# Engineering an antibody Fv against a TrkA C-terminal domain-containing protein

The target, a TrkA C-terminal domain-containing protein from Asanoa: MFVERTLLPGVGASHAVTTGRRQRIGVVAHHSGQRDVILYDPDDPGRAAATVALDGREARQVAELLAGTVAVDQLDTSVWRIRVPATSPYIGRLLPRGTPEVVVVVRADRAIAPHGDLTLLAGDLLVVVGDRTAVDKLAHALG

The starting Fv, with its heavy (HC) and light (LC) chains each numbered sequentially: VH: EVQLVESGGGLIQPGGSLRLSCAASGITLSDYFMTWVRQAPGKGLEWVSVILLNGYTLYADSVKGRFTISRDNSKNTLYLQMSSLRAEDTAVYYCARTTVVFTILVWGQGTTVTVSS VL: DIQLTQSPSFLSASVGDRVTITCRASQGIEGLLAWYQQKPGKAPNLLIYAASRLKSGVPSRFSGSGSGTEFTLTISSLQPEDFATYYCQQYYELPVTFGQGTKLEIK

This is the structural model for those sequences.
Amino acid sequence: MFVERTLLPGVGASHAVTTGRRQRIGVVAHHSGQRDVILYDPDDPGRAAATVALDGREARQVAELLAGTVAVDQLDTSVWRIRVPATSPYIGRLLPRGTPEVVVVVRADRAIAPHGDLTLLAGDLLVVVGDRTAVDKLAHALG
Amino acid sequence: EVQLVESGGGLIQPGGSLRLSCAASGITLSDYFMTWVRQAPGKGLEWVSVILLNGYTLYADSVKGRFTISRDNSKNTLYLQMSSLRAEDTAVYYCARTTVVFTILVWGQGTTVTVSS
Amino acid sequence: DIQLTQSPSFLSASVGDRVTITCRASQGIEGLLAWYQQKPGKAPNLLIYAASRLKSGVPSRFSGSGSGTEFTLTISSLQPEDFATYYCQQYYELPVTFGQGTKLEIK
């Protein structure tokens, strides 16, 4: 695999990724957060065979799927699992109160009951109860 | 068979305007980053402008505000609208298709623009 | 803008010679350098990209090396069809820029 990159001042950066199987993917990363993902025709290395435009949220979701680390996972109708990312602004802060309700923190493969002095750490898994809208808001805030 | 054929060059006075066209065959232009590169007589190559897949355009400082790159997908044609032309714009203008990282894979035949009193 | 300076600007050589053309960048460009060959009255053709990778169909007598600010194009044994002008191009950032060219003539 090798990556070529061209800086686009005022716009962002354009990338060409050549995989070990000699397939090629383009990514145009805009400063706005938008990502254009390009699949190249293997028989014409300059031709975009397919292009997908992703906004910043969609790009993060796709990146998590590709990396195998889904940040939010639905366990049941009202039960969800949310990962606290290493870059979260909530690291070192107390557990969020309210909706969605945090009912278990999984840390270092141990289930910890939430209590008033428990602070969030990177990699914590929050098991929460709530609807999808509330869960999405909390996941977004956690970063 | 991929072909890029430029046209619209000619002799023009300083301050004048011209529109260059680049007709493509064998490819669909909207599948590529498309660019213009020029070469002044006896001199090297200068990048002029690019249009990205999503329609964003970028320009060299020497032409910014005077030149406009565009494409008409229904005609499979790339354009360079040039205005406020100067003697230093005299060159052979090539349209070209590039990779997304601006290595140039296919060049057109070129069209000559001469800006002279 | 990133300036590229080629050395020499002019080179006279015989068929069978080994020649080296250098390209120096005004700042680090990693390995994001391409080489083009241009014959009189024709558009340039890509020879090498990513400093050292040959474009498909380019003869193996052409090779490239370098990274950072210093790059070379080498032709190991000149053929009659190799007499042309050679340009380097950086694609580290827009505006992409070209060297001033090296004209290779027969001695």
């Amino acid at each position: 695999m090798f990556v070529e990159r061209t800086l686009l001042p005022g716009v962002g950066a354009s990338h060409a990724v050549t995989t070990g199987r000699r397939q090629r993917i383009g990514v145009v990363a805009h400063h706005s957060g938008q990502r254009d993902v390009i699949l190249y025709d293997p028989d014409d290395p300059g031709r975009a065979a397919a292009t997908v435009a992703l906004d910043g949220r969609e790009a993060r979701q796709v990146a998590e799927l590709l990396a195998g680390t889904v940040a939010v996972d639905q366990l049941d109708t009202s039960v969800w699992r949310i990962r606290v990312p290493a870059t979260s602004p909530y690291i070192g802060r107390l557990l969020p109160r309210g909706t969605p309700e945090v009912v278990v923190v999984v840390r270092a493969d141990r289930a910890i009951a939430p209590h008033g002095d428990l602070t969030l750490l990177a990699g914590d898994l929050l098991v929460v109860v709530g609807d999808r809208t509330a869960v999405d808001k909390l996941a977004h805030a956690l970063g | 068979e991929v072909q890029l054929v430029e046209s619209g060059g000619g002799l023009i006075q300083p301050g004048g305007s011209l529109r260059l066209s680049c007709a493509a065959s064998g490819i669909t232009l909207s599948d590529y980053f498309m660019t213009w590169v020029r070469q002044a007589p006896g001199k090297g190559l200068e990048w002029v402008s690019v249009i990205l897949l999503n329609g964003y355009t970028l320009y060299a400082d020497s032409v910014k505000g005077r030149f406009t790159i565009s494409r008409d997908n229904s005609k499979n044609t790339l354009y360079l609208q040039m205005s406020s032309l100067r003697a230093e714009d005299t060159a052979v203008y090539y349209c070209a298709r590039t990779t997304v990282v601006f290595t140039i894979l296919v060049w057109g035949q070129g069209t000559t623009v001469t800006v002279s009193s | 803008d990133i300036q590229l300076t080629q050395s020499p600007s002019f080179l006279s050589a015989s068929v069978g010679d080994r020649v080296t053309i250098t390209c120096r960048a005004s700042q680090g460009i990693e390995g994001l350098l391409a080489w083009y060959q241009q014959k009189p009255g024709k558009a340039p053709n890509l020879l090498i990209y990513a400093a050292s990778r040959l474009k498909s169909g380019v003869p193996s007598r052409f090779s490239g090396s370098g990274s950072g600010t210093e790059f070379t194009l080498t032709i190991s044994s000149l053929q009659p069809e190799d007499f042309a002008t050679y340009y380097c191009q950086q694609y580290y950032e827009l505006p992409v820029t070209f060297g001033q060219g090296t004209k290779l003539e027969i001695k």

All structures and binding effects described here are predicted, not measured.

## 1. HC Val101Asn/LC Leu32Glu

If HC Val101Asn/LC Leu32Glu is introduced, the antibody is predicted to bind worse. Originally, HC Val101 lies against target Glu4, Arg5, His15 and Ala16 and forms a backbone hydrogen bond to Thr6, while LC Leu32 touches target Glu4. Both mutations make a nonpolar contact residue polar, but the mutant cannot be placed reliably on the target, so contacts cannot explain the loss. The starting design remains the baseline.

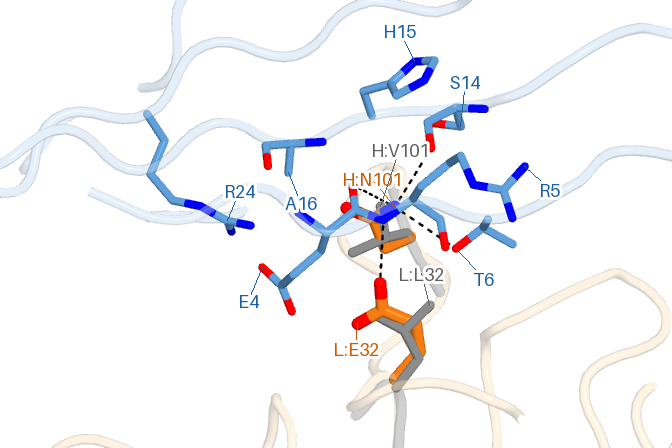
HC Val101Asn/LC Leu32Glu near target Glu4, Arg5, Thr6 and Ala16, with old side chains gray, new ones orange and target residues blue. These views use one predicted model apiece and draw its polar contacts as dashes; the text goes by what most predictions agree on, which may be fewer bonds.

## 2. HC Leu52Trp/HC Val100His

HC Leu52Trp/HC Val100His greatly strengthens predicted binding. HC Leu52 has no consistent partner, whereas the larger tryptophan reaches target Leu8, Val28 and His30. HC Val100 touches target Ala16 and Tyr40, with a backbone hydrogen bond to Ser14. Histidine keeps these contacts, extends to target Gly26, Val28 and Ile38, and adds hydrogen bonds to Tyr40 and the His15 backbone.

Nearby, HC Phe33 gains target Ile38, although HC Val101 gives up some packing. Both nonpolar burial and new hydrogen bonds plausibly help, but their shares cannot be separated. The double mutant becomes the baseline.

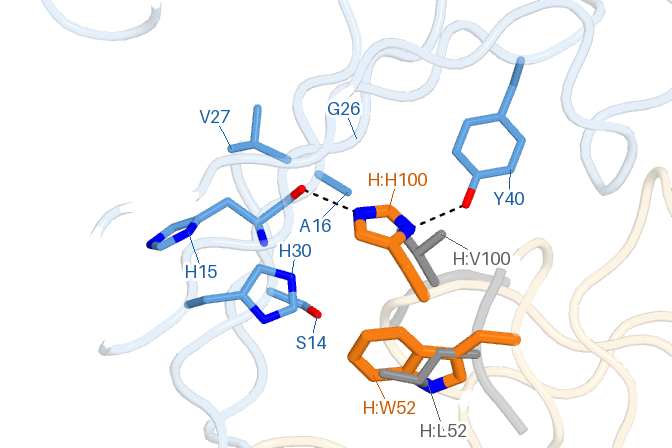
HC Leu52Trp/HC Val100His with target Ser14, His15, His30 and Tyr40.

## 3. LC Tyr92Trp

Relative to the baseline, LC Tyr92Trp leaves the modelled association about the same. Both residues pair with the backbone of target Leu7. Tryptophan shifts its packing from target Leu7 to Arg5 and hydrogen-bonds to Arg5 through its backbone, while LC Glu30 loses its salt bridge to that arginine. Gains and losses appear to cancel, and the tyrosine stays.

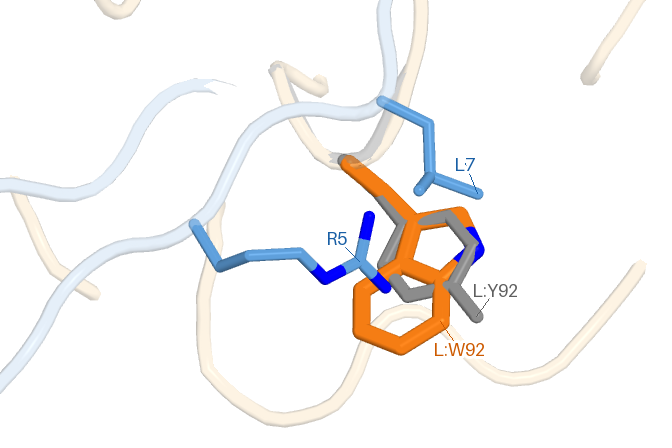
LC Tyr92Trp beside target Arg5 and Leu7.

## 4. LC Leu32Glu

In the LC Leu32Glu mutant, the antibody's predicted hold on the target is stronger. Glutamate keeps leucine's packing against target Glu4 and Arg5 and adds a hydrogen bond to the Arg5 backbone, which a hydrocarbon side chain cannot make. LC Tyr92 also settles against target Arg5, and LC Glu93 against target Pro9.

The mutation joins the baseline. It casts suspicion on HC Val101Asn in the first mutant, although the heavy chain has since changed.

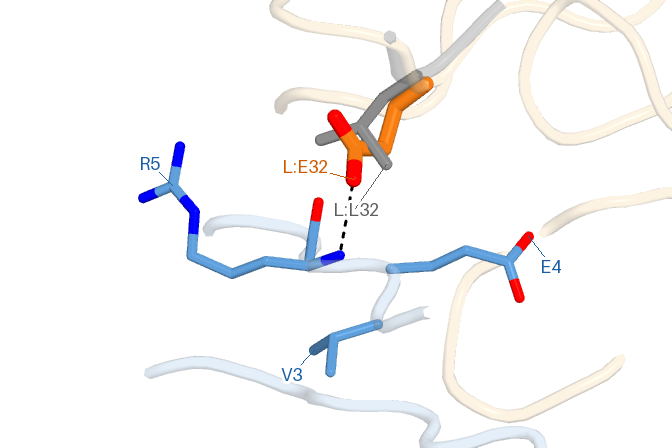
LC Leu32Glu alongside target Val3, Glu4 and Arg5.

## 5. LC Arg53Asn

The antibody carrying LC Arg53Asn roughly matches the baseline in computed binding. Asparagine rests on target Phe2 as arginine does, suggesting that this contact needs neither a long side chain nor a positive charge. The mutation is not kept.

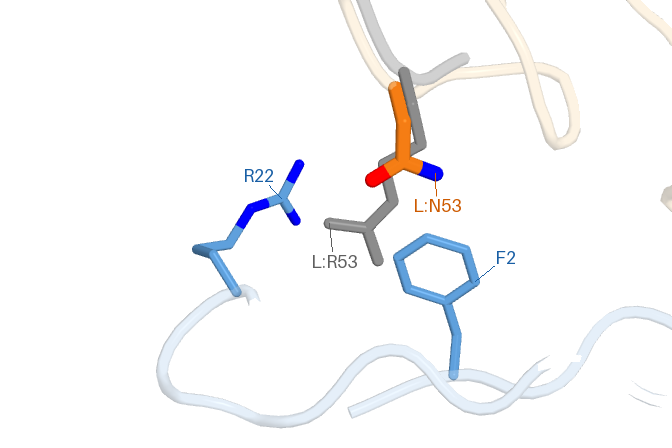
LC Arg53Asn with target Phe2 and Arg22.

## 6. HC Tyr32Gln/HC Leu53Trp

For HC Tyr32Gln/HC Leu53Trp, binding is expected to fall sharply. HC Tyr32 lies across a target loop at Asp44, Gly46 and Arg47 and hydrogen-bonds to Asp44, whereas glutamine retains only Arg47. At HC position 53, tryptophan exchanges leucine's nonpolar partners, target Ile38 and Ala48, for the more polar Asp36 and Thr51.

HC Diverging from its baseline contacts, Asp31 also loses its packing against target Arg47 and its backbone bond to Ala48. A loosened grip on this loop probably explains the drop, and either mutation could be responsible. The baseline stands.

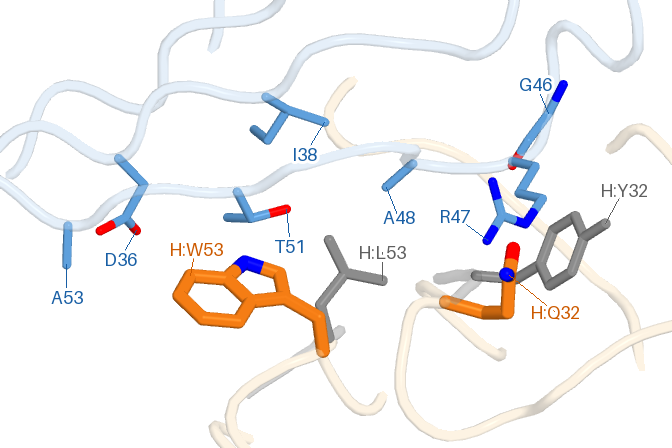
HC Tyr32Gln/HC Leu53Trp among target Asp36, Ile38, Arg47, Ala48 and Thr51.

## 7. HC Asp31Glu/LC Arg53Trp

If HC Asp31Glu/LC Arg53Trp is made, the antibody is predicted to bind about equally well. The longer acid preserves the packing and salt bridge with target Arg47, along with the backbone bond to Ala48. Tryptophan takes over arginine's contact with target Phe2 without finding another partner. Neither mutation is carried forward.

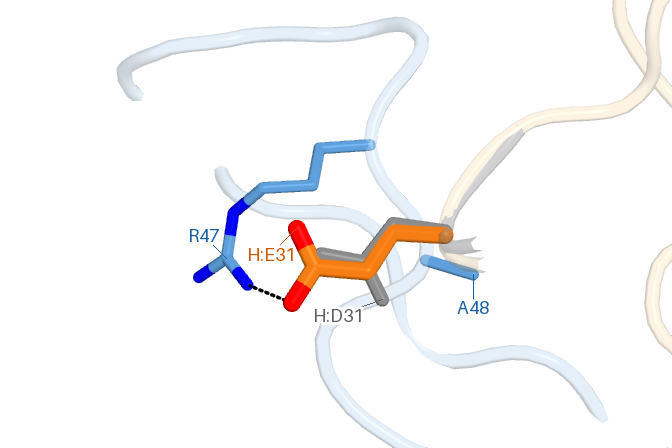
HC Asp31Glu beside target Arg47 and Ala48.

## 8. HC Asn54Pro/LC Leu94Asn

HC Asn54Pro/LC Leu94Asn greatly weakens predicted binding. In the baseline, HC Asn54 only grazes target Asp36, while LC Leu94 pairs with the backbone of target Leu7 and touches Leu8. Proline might distort its loop, and asparagine might suit target Leu8 poorly, but there is no dependable model of the mutant complex to test either idea. Both mutations are discarded.

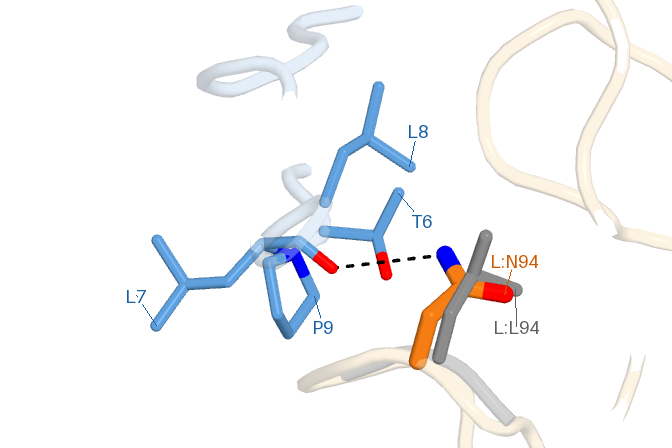
LC Leu94Asn with target Thr6, Leu7, Leu8 and Pro9.

## 9. HC Tyr56Leu/HC Val101Tyr

Relative to the baseline, HC Tyr56Leu/HC Val101Tyr makes the modelled association much weaker. Leucine at HC position 56 scarcely reaches target Val11, against which the tyrosine rests. HC Tyr101 keeps the backbone bond to target Thr6 and the contact with Ala16, but trades packing at Thr6 and Ser14 for Glu4 and Arg24, hydrogen-bonding to the latter.

Elsewhere, HC Trp52 loses target His30, HC Leu53 loses target Ile38, and LC Glu93 loses target Pro9. These scattered losses suggest that the antibody sits differently, at a cost the new bond does not repay. The baseline is retained.

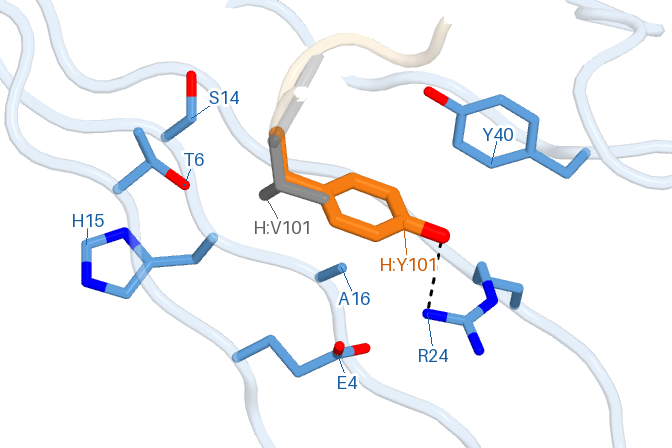
HC Val101Tyr amid target Glu4, Thr6, Ser14, Ala16 and Arg24.

## 10. LC Glu32Gln

In the LC Glu32Gln mutant, the predicted hold on the target is essentially unchanged. Glutamine reproduces the packing against target Glu4 and Arg5 and the bond to the Arg5 backbone, though LC Tyr92 no longer leans on that arginine. The advantage over leucine therefore seems to come from hydrogen bonding rather than charge. Glutamate stays.

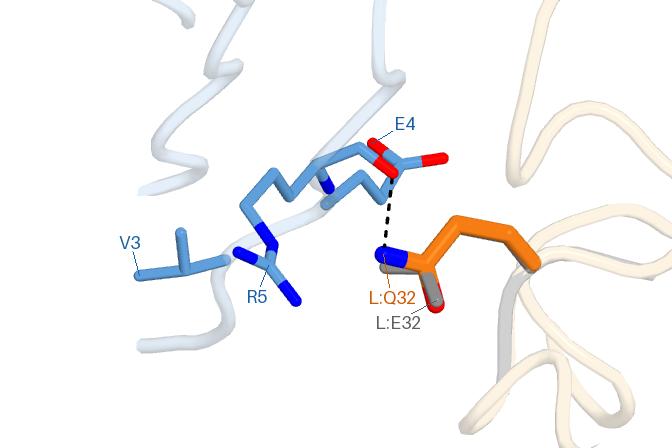
LC Glu32Gln alongside target Val3, Glu4 and Arg5.

## 11. HC Tyr32His/LC Tyr49Asp

The antibody carrying HC Tyr32His/LC Tyr49Asp underperforms the baseline in computed binding. Like glutamine earlier, HC His32 touches target Arg47 but loses Asp44 and Gly46. LC Asp49 gives up tyrosine's contact with target Phe2 and puts a negative charge near Glu4.

LC Arg53 also leaves target Phe2, forming a salt bridge with Glu4 but approaching the positive Arg24. Lost aromatic packing and charge repulsion may both contribute, and neither mutation is adopted.

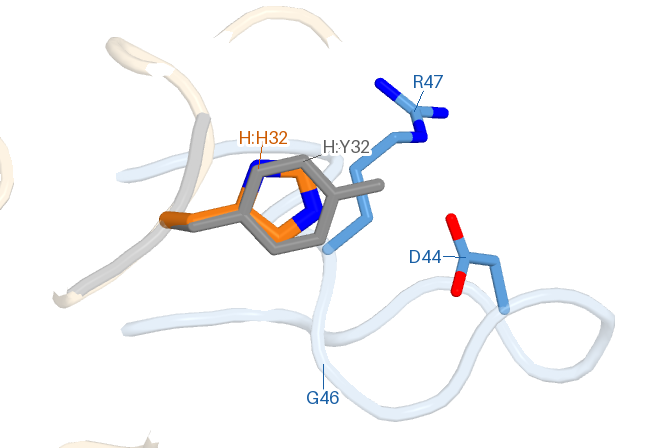
HC Tyr32His with target Asp44, Gly46 and Arg47.

## 12. LC Leu94Ile

For LC Leu94Ile, binding is expected to hold about steady. Isoleucine preserves the backbone bond to target Leu7 and the packing against Leu8. It adds target Pro9, while LC Tyr92 loses its packing against target Arg5. The site apparently accepts either aliphatic shape, and the baseline keeps leucine.

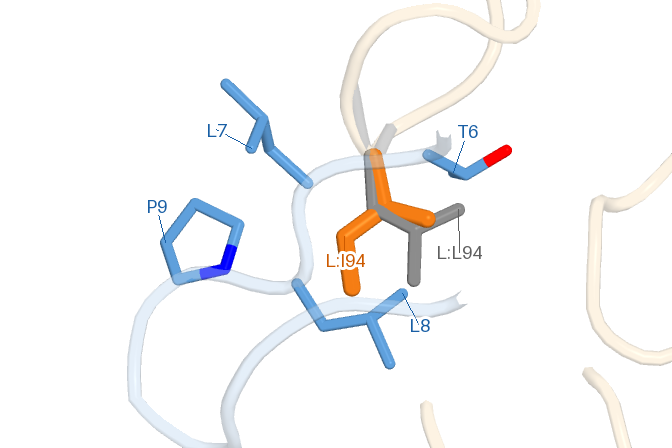
LC Leu94Ile next to target Leu7, Leu8 and Pro9.

## 13. HC Asp31Val/LC Arg53Gly

If HC Asp31Val/LC Arg53Gly is introduced, the antibody is predicted to bind worse. Valine still touches target Arg47 and keeps the backbone bond to Ala48, but cannot form the salt bridge. Glycine has no side chain to offer target Phe2, and HC Leu53 loses target Ile38. The earlier, tolerated mutations at these positions preserve both the salt bridge and the Phe2 contact, so either loss could matter. The baseline is unchanged.

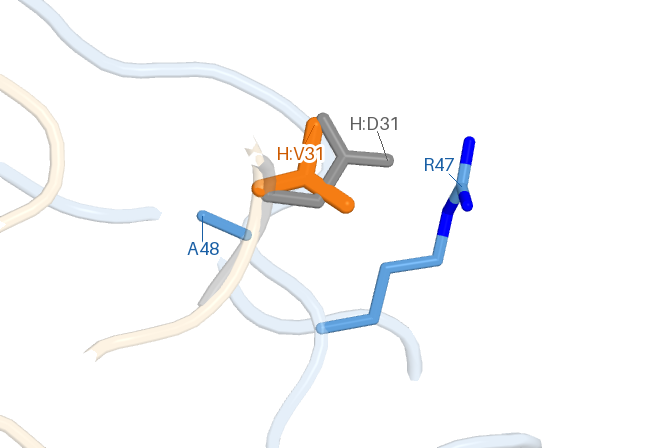
HC Asp31Val beside target Arg47 and Ala48.

## 14. HC His100Asn/LC Glu93Ile

HC His100Asn/LC Glu93Ile strengthens predicted binding. Of histidine's packing partners, asparagine retains only target Ile38, but it preserves the hydrogen bonds to Ser14, His15 and Tyr40 and adds a side-chain bond to Ser14. This suggests that polar fit matters more here than bulk. Among other shifts, HC Val101 regains target Glu4 and His15, while HC Thr99 loses target Tyr40.

LC Ile93 touches target Leu7 and Pro9 as glutamate does, and may suit these nonpolar partners better. Neither mutation is tested alone, and both are kept.

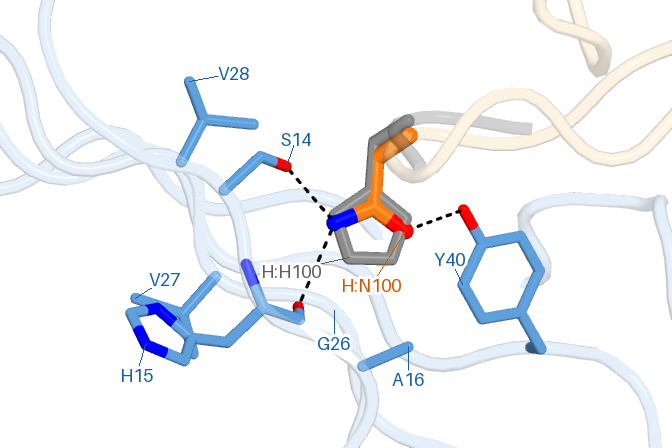
HC His100Asn among target Ser14, His15, Val28 and Tyr40.

## What the target wants from a binder

The best design carries HC Leu52Trp/HC Val100Asn/LC Leu32Glu/LC Glu93Ile. Its interface is modelled with confidence, and it is predicted to bind far better than the starting Fv.

Final sequence: VH: EVQLVESGGGLIQPGGSLRLSCAASGITLSDYFMTWVRQAPGKGLEWVSVIWLNGYTLYADSVKGRFTISRDNSKNTLYLQMSSLRAEDTAVYYCARTTNVFTILVWGQGTTVTVSS VL: DIQLTQSPSFLSASVGDRVTITCRASQGIEGELAWYQQKPGKAPNLLIYAASRLKSGVPSRFSGSGSGTEFTLTISSLQPEDFATYYCQQYYILPVTFGQGTKLEIK

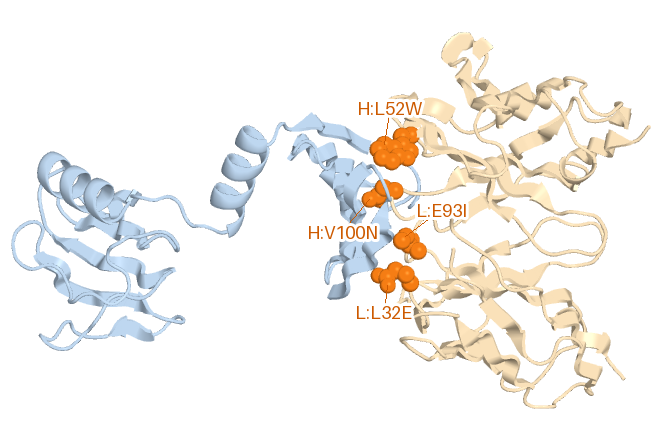
The final complex, with the target pale blue, the antibody pale orange and side chains that differ from the start as orange spheres.

Along the target's N-terminal strand, the predictions favor backbone hydrogen bonds from HC Val101 and LC Tyr91, Tyr92 and Leu94, supported by glutamate or glutamine at LC position 32. Aliphatic residues at LC positions 93 and 94 suit target Leu7, Leu8 and Pro9. LC Tyr49 covers target Phe2 together with LC position 53, which tolerates varied side chains that keep the contact.

On the neighboring strands, the favored combination is a large aromatic at HC position 52 and a polar residue at HC position 100 that bonds to target Ser14, His15 and Tyr40. At the target's Asp44 to Ala48 loop, the predictions favor an acid at HC position 31, tyrosine at 32 and leucine at 53, with HC Arg97 pairing with target Asp44.

The warnings all come from double mutants and are therefore less certain. The predictions disfavor asparagine or tyrosine at HC position 101, tryptophan at 53, proline at 54 and loss of the charge at 31. They also argue against smaller replacements for HC Tyr32 or HC Tyr56, and against aspartate at LC position 49, glycine at LC position 53 or asparagine at LC position 94.